Engineer: A phenylalanine sits on a helix at this site, with lysines and arginines around it. The target is the ribonuclease P protein component from Candidatus Kaiserbacteria, possibly just one domain of it, and the binder is an 85-residue helical miniprotein.

Target: MFNKKQRLSRSQFTEYFKKGKRFQTPELALVYNIGTPFSMSVVVGKKVFKNAVDRNRLRRRIYSASKRYFDTKGVFSGSYIIITKPPASKLTRLGTIIVTEQILSKITDRTTS

Starting binder: NSEELVDRVKDILKKIIELARRGESVEEALREVKELAAKLSREQLAELLEFGEEYRAYIEQETDSEALEEAAERHVDILEEALEQ

Structure prediction before any mutation:
């Protein structure tokens, strides 16, 4: 899934988080940087879920949806940071897949049209 | 100009977290954020507040350090206070 090699260091995260191009849905924010090796970060804050078990579950669901999406699209580069917003607390498992694909398509679909 | 000020506030957040990680005082840096925030539009403050909340969420996820979480929270609180005025 997301191994140590595909995680950003703290320094890299901070740089890409500041510099990246931003996209929004009601539930998610995406910060994207072109021209980097592939990396994927998912952030679930305490305002989404107070307990860590729920945060970890949502994080894993978003990671899984993202991996499946990228595997299908064949995307192998760029830095993708997904940050959850409070409305994400109401996402179902299927809803998580739908909104994750929706926000990632804002990047990848531009290259197919 | 005001775009430069927005970038400066973002850079100060990074500085605040690094100072807190080293156990150094963040008070001067927080004071600078407050001074800069007073010069910004409501739209720019809302942008910075969203940025700060997102970074706070990252800090909360990546550390168990109460000091780092508090530093990120205080940065957000300053921006929220400025936006309410």
């Amino acid at each position: 899934m997301f191994n140590k090699k595909q995680r950003l260091s703290r320094s890299q995260f901070t740089e890409y988080f500041k510099k990246g191009k931003r996209f929004q849905t009601p539930e998610l924010a995406l910060v994207y940087n072109i021209g980097t090796p592939f990396s994927m970060s998912v952030v679930v804050g305490k305002k989404v879920f107070k307990n860590a078990v729920d945060r970890n579950r949502l994080r894993r669901r978003i990671y899984s949806a993202s991996k499946r999406y990228f595997d299908t699209k064949g995307v192998f580069s760029g830095s993708y940071i997904i940050i959850t917003k409070p409305p994400a607390s109401k996402l179902t498992r299927l809803g998580t897949i739908i909104v994750t694909e929706q926000i990632l398509s804002k990047i990848t679909d531009r290259t197919t049209s | 100009n005001s775009e430069e000020l927005v970038d400066r506030v973002k850079d100060i957040l990074k500085k605040i977290i690094e100072l807190a990680r080293r156990g150094e005082s963040v008070e001067e840096a927080l004071r600078e954020v407050k001074e800069l925030a007073a010069k910004l539009s409501r739209e720019q403050l809302a942008e910075l507040l969203e940025f700060g909340e997102e970074y706070r969420a990252y800090i909360e996820q990546e550390t168990d350090s109460e000091a780092l979480e508090e530093a990120a929270e205080r940065h957000v609180d300053i921006l929220e206070e400025a936006l309410e005025q």

How are replacements judged?

Analyst: Every structure and effect here is a computed prediction, with no laboratory measurement behind it. Each mutant is compared with the reference, the best design so far.

Engineer: Take Y58F. In binder helix 3, Y58 rests against target F13 and V43.

Analyst: The predicted effect is strongly negative. F58 keeps both partners and also touches target R10, so the contacts don't explain the drop. The missing hydroxyl presumably matters.

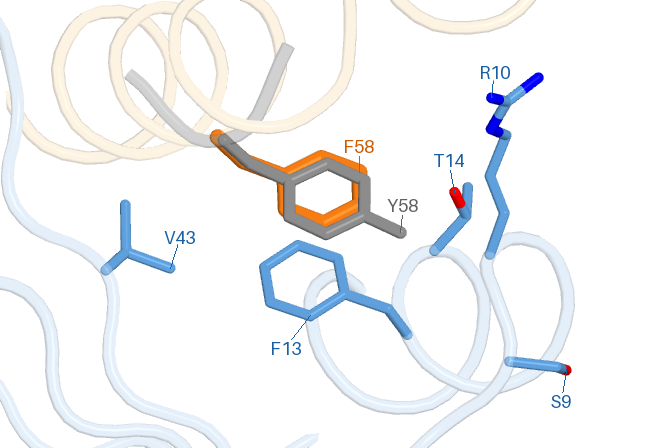
Y58F near target R10, F13, T14 and V43, with the old side chain gray, the new one orange and target residues blue. Dashes in these pictures mark polar contacts in a single prediction; the description keeps to bonds found in a majority of the models.

Engineer: What about D7S in helix 1, where the aspartate only grazes target K18?

Analyst: The predicted effect is neutral, and D7 stays. Serine hydrogen-bonds to K18, perhaps an even trade for a weak charge attraction.

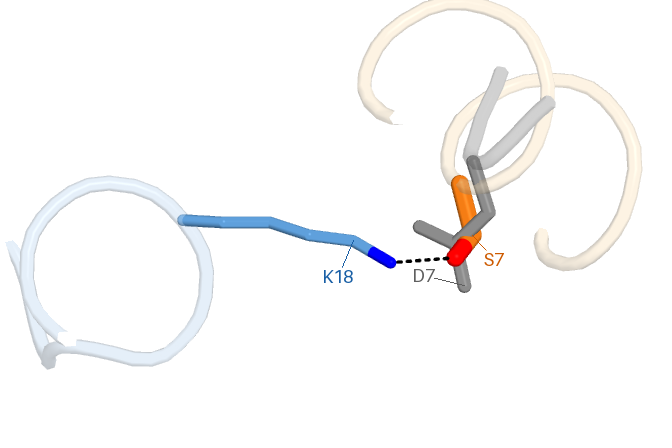
D7S beside target K18.

Engineer: And Y55F? This helix 3 tyrosine lies against target F13, T14 and F17, hydrogen-bonding to T14.

Analyst: It has a negative predicted effect. F55 still meets both phenylalanines but loses T14 altogether, suggesting that the hydroxyl helps seat the ring in this design.

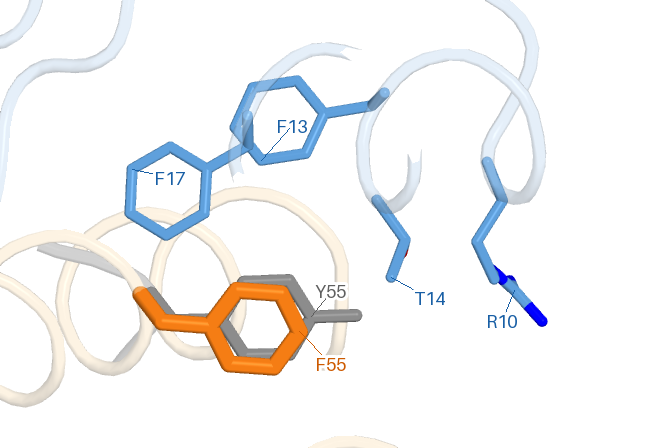
Y55F with target F13, T14 and F17.

Engineer: F51T/E54L changes two helix 3 residues. F51 covers target F17 and K18, while E54 touches target F17 and I83 and forms a salt bridge with R22.

Analyst: The predicted effect is large and negative, with no reliable binding arrangement. Losing the ring, the acid or both could be responsible.

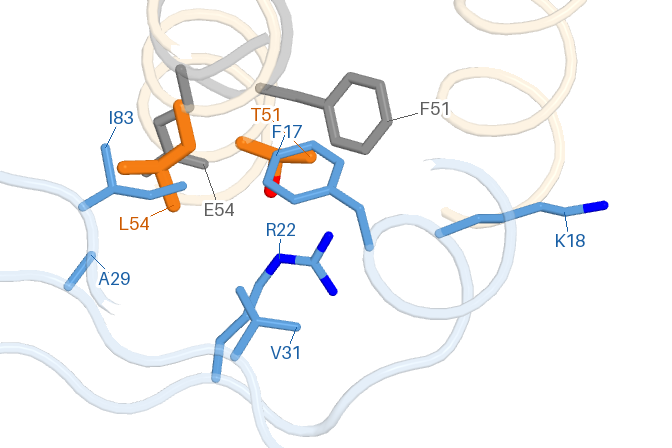
F51T/E54L with target F17, K18, R22 and I83.

Engineer: How about H75I/E84A? Both are in helix 4, without lasting target contact.

Analyst: Here the predicted effect is positive, and this mutant becomes the reference. Neither new residue engages the target, but the interface shifts. Binder E54 reaches target A29, binder R56 settles against target K47, and binder K10 approaches the like-charged target R22. Binder E53 loses its salt bridge to K47. Binder Y55 gives up target F13 and its hydrogen bond to T14, so that bond is evidently dispensable here. Altered helix packing might explain the gain, though neither replacement can be credited alone.

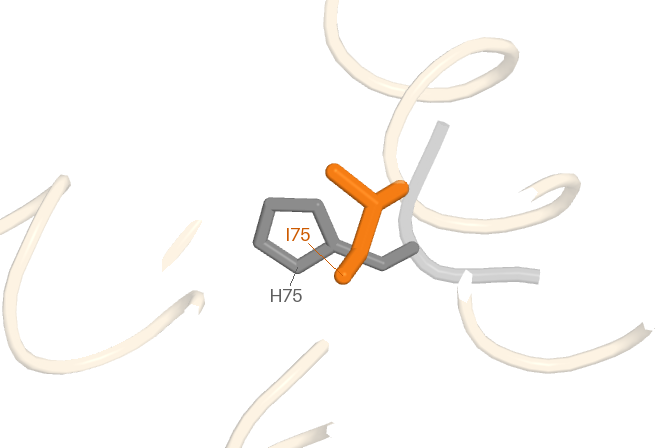
H75I, with no target residue near enough to draw.

Engineer: What does R56Q do? In helix 3, R56 leans on target K47 despite their shared positive charge.

Analyst: Its predicted effect is negative. Glutamine hydrogen-bonds to K47, but the salt bridge from binder E73 to that lysine disappears. Arginine may help organize the acidic groups around it.

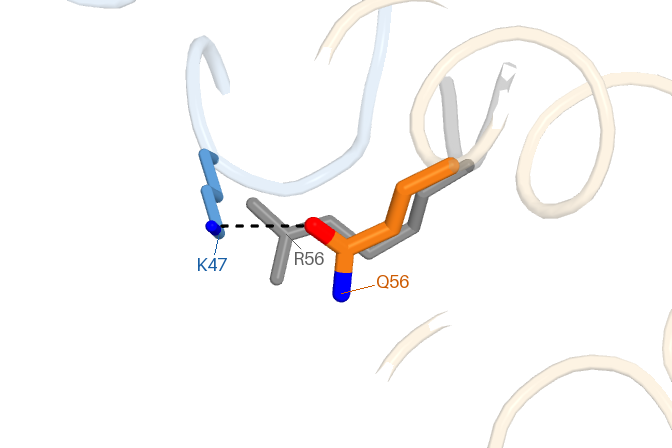
R56Q beside target K47.

Engineer: Consider E60N. This helix 3 glutamate lies along target K46 and hydrogen-bonds to its backbone.

Analyst: The predicted effect is sharply negative, and the binder's placement becomes uncertain. Asparagine is shorter and uncharged, so it probably suits this lysine-rich loop less well.

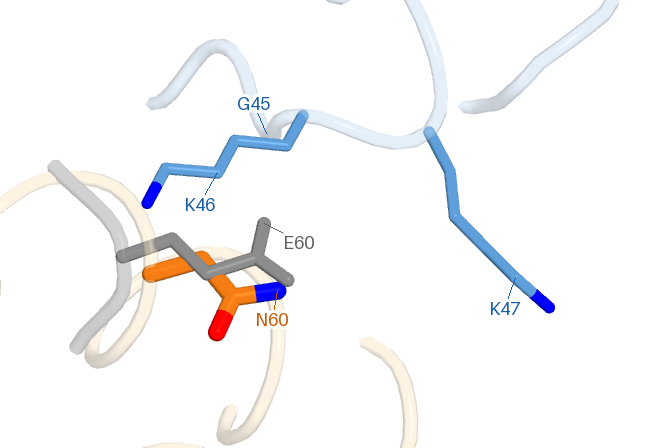
E60N at target G45, K46 and K47.

Engineer: And R56H/E60D, changing the residues that meet target K47 and the K46 backbone, respectively?

Analyst: Together they have a strongly negative predicted effect, leaving no trustworthy pose. Aspartate keeps the charge, but both side chains lose reach. Either could be the cause.

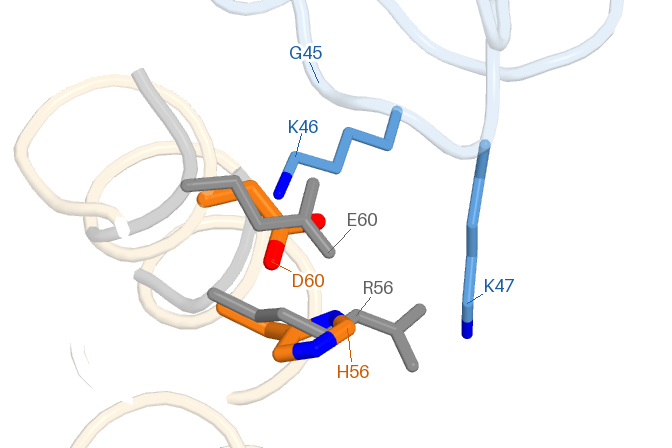
R56H/E60D at target G45, K46 and K47.

Engineer: What happens with E73Y? From helix 4, E73 makes that salt bridge to target K47.

Analyst: The predicted effect comes out negative. Tyrosine lies against the lysine, but a neutral ring seems a poor substitute for an opposite charge.

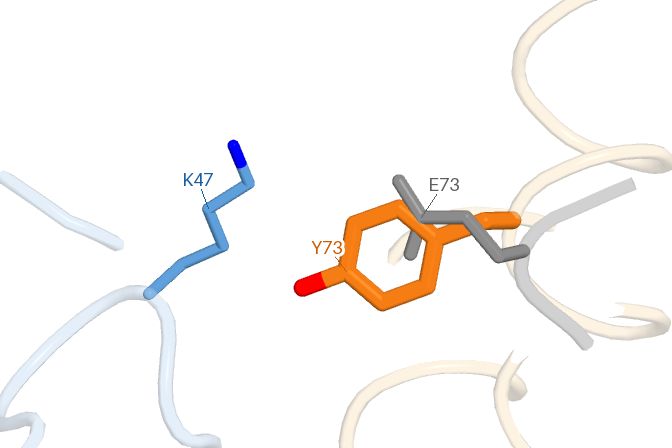
E73Y beside target K47.

Engineer: Now E54V/Q61V, both in helix 3. E54 meets target F17, A29, I83 and R22. Q61 touches target V43 and hydrogen-bonds to R59 and the backbone of V42 and V44.

Analyst: The pair brings a large negative predicted effect, and no dependable complex emerges. Valine side chains cannot form those polar bonds and favor helices less. The two contributions can't be separated.

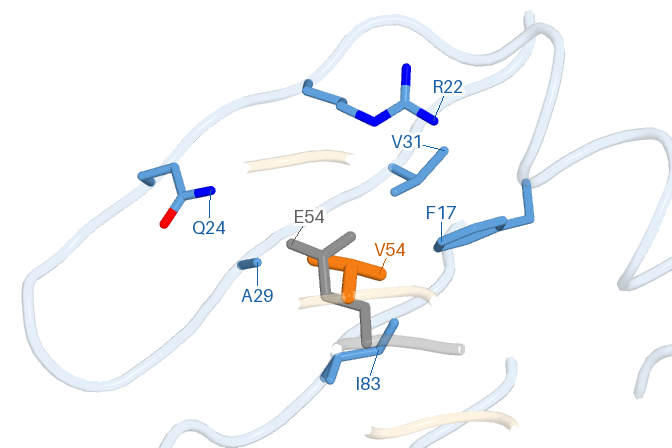
E54V with target F17, R22, A29 and I83.

Engineer: What of D7L/E60D? D7 just brushes target K18, and E60 bonds to the target K46 backbone.

Analyst: The predicted effect is heavily negative. L7 finds no stable partner. D60 still touches K46 but loses the backbone bond, and binder Q61 loses its bond to target V42. That fits a need for glutamate's length, although leucine may contribute.

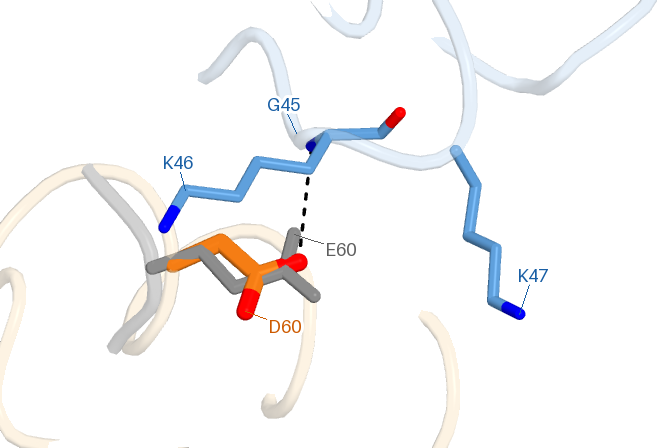
E60D at target G45, K46 and K47.

Engineer: Then D11E, in helix 1, where aspartate forms a salt bridge with target K18?

Analyst: A negative effect is predicted. Glutamate keeps the bridge and adds packing against K18, so the contacts offer no clear reason. The shorter acid may simply fit the spacing better.

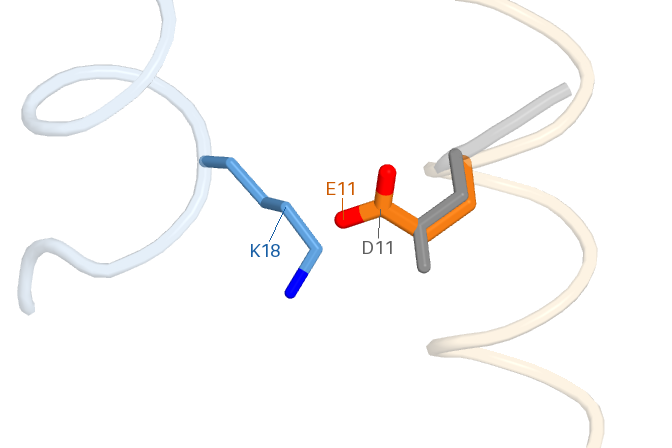
D11E beside target K18.

Engineer: How does R56E fare, putting an acid where arginine rests on target K47?

Analyst: The predicted effect is strongly negative, with no convincing placement. Though opposite to K47 in charge, glutamate may crowd the binder's own acids, such as E60 and E73. As with glutamine, removing the apparent clash doesn't help.

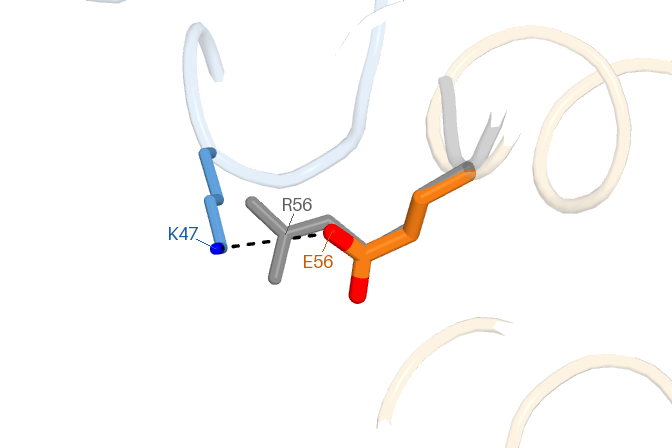
R56E beside target K47.

Engineer: And E54W? The glutamate sits against target F17, A29 and I83 while pairing with R22.

Analyst: Its predicted effect is very negative, and the pose is unresolved. Tryptophan is bulky and cannot make the salt bridge. The mutants carrying leucine or valine here also lack that charge, suggesting that hydrophobic contact alone isn't enough.

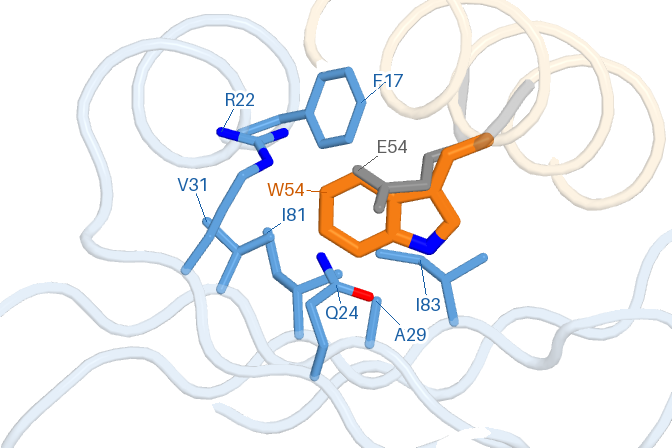
E54W laid onto the reference's pose, with target F17, R22, A29 and I83.

Engineer: What about D7E/D11Q? D7 has only slight contact with target K18, whereas D11 forms a salt bridge to it.

Analyst: For this pair the predicted effect is negative. E7 takes over the bridge and Q11 merely rests against K18. The charge pair may be better placed at position 11, but neither replacement is isolated.

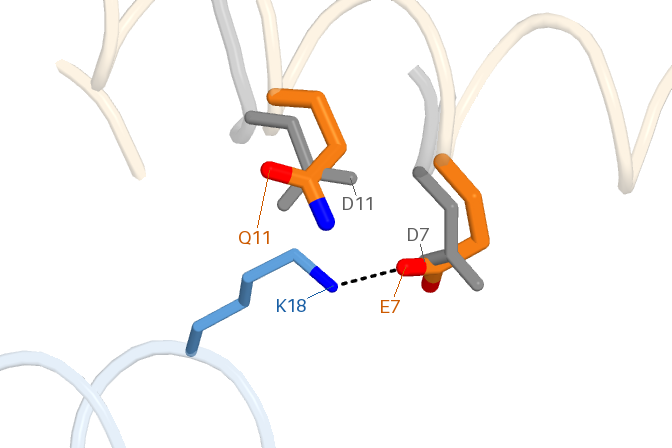
D7E/D11Q around target K18.

Engineer: Take binder L83V, near the end of helix 4, where leucine has no persistent target contact.

Analyst: The predicted effect is positive, making this the new reference. Valine stays clear of the target too, so the contacts give no explanation. A change in the binder's own packing is possible.

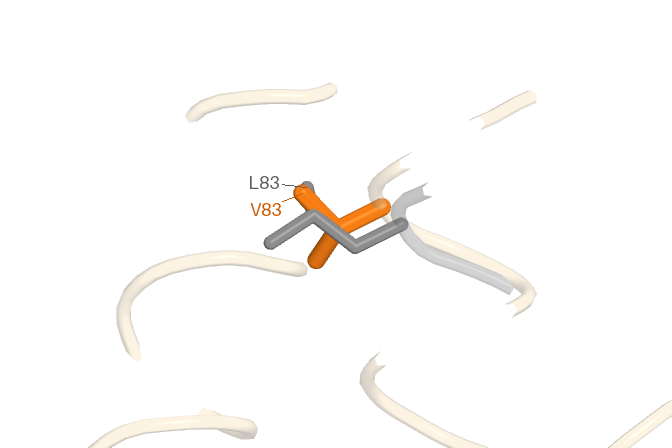
L83V, with no target residue close enough to show.

Engineer: What does R56Q do in this reference, where arginine still lies against target K47?

Analyst: This time the negative predicted effect is large. Q56 again hydrogen-bonds to K47 while binder E73 loses its bridge, which supports an organizing role for arginine.

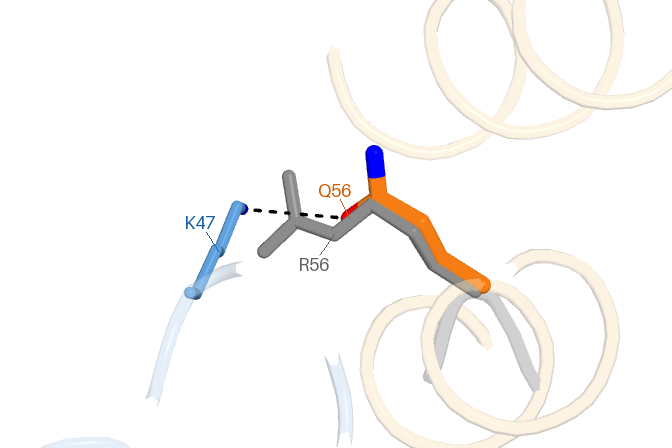
R56Q with target K47.

Engineer: And K14F? In helix 1, binder K14 touches target T14 and K18.

Analyst: It yields a positive predicted effect and is carried forward. F14 keeps both partners and reaches target F17, while binder D7 now rests against K18. The ring probably extends the hydrophobic cluster and removes a positive charge beside K18.

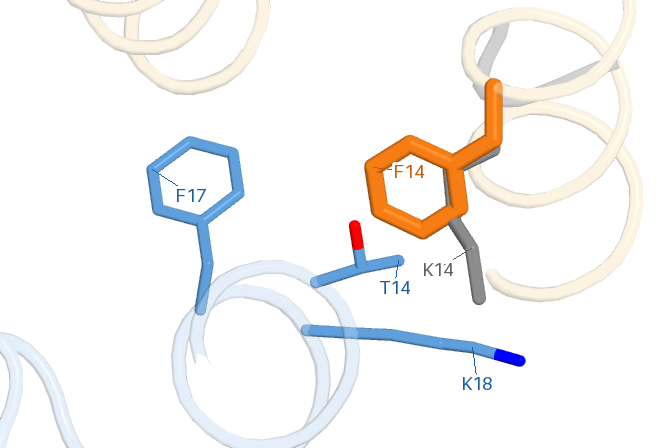
K14F with target T14, F17 and K18.

Engineer: Which design is best overall?

Analyst: The one carrying K14F/H75I/L83V/E84A. It has a confidently modelled interface and is predicted to be far better than the start.

Its sequence: NSEELVDRVKDILFKIIELARRGESVEEALREVKELAAKLSREQLAELLEFGEEYRAYIEQETDSEALEEAAERIVDILEEAVAQ

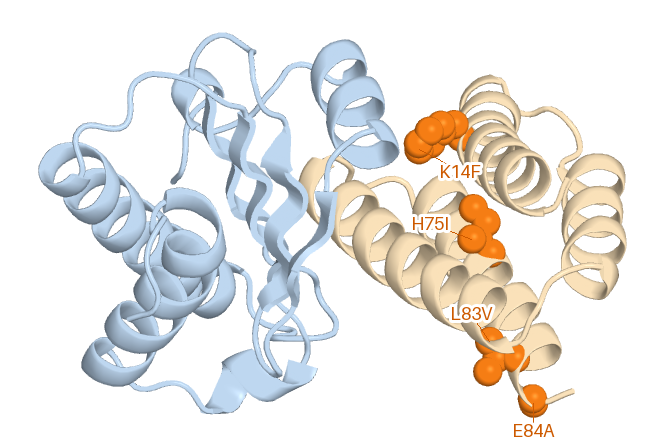
The final complex, target pale blue and binder pale orange, with side chains that differ from the start as orange spheres.

Engineer: So what does this target want from a binder?

Analyst: The predictions favor aromatic cover for its helical patch, with binder F14, F51 and Y55 around target F17, and Y58 against target F13 and V43. Around that core they favor acids of the right length: binder D11 for target K18, E54 for R22, E60 for the K46 backbone and E73 for K47. Binder Q61 supplies hydrogen bonds to the target backbone at V42 and V44, although its role, like that of F51, is only probed in a paired mutant. Helix 4 replacements away from the interface can also help.

They disfavor stripping the hydroxyl from Y55 or Y58, shortening E60, lengthening D11, and trading interface acids for hydrophobic side chains. They also favor keeping arginine at binder position 56, even beside the target's positively charged K47.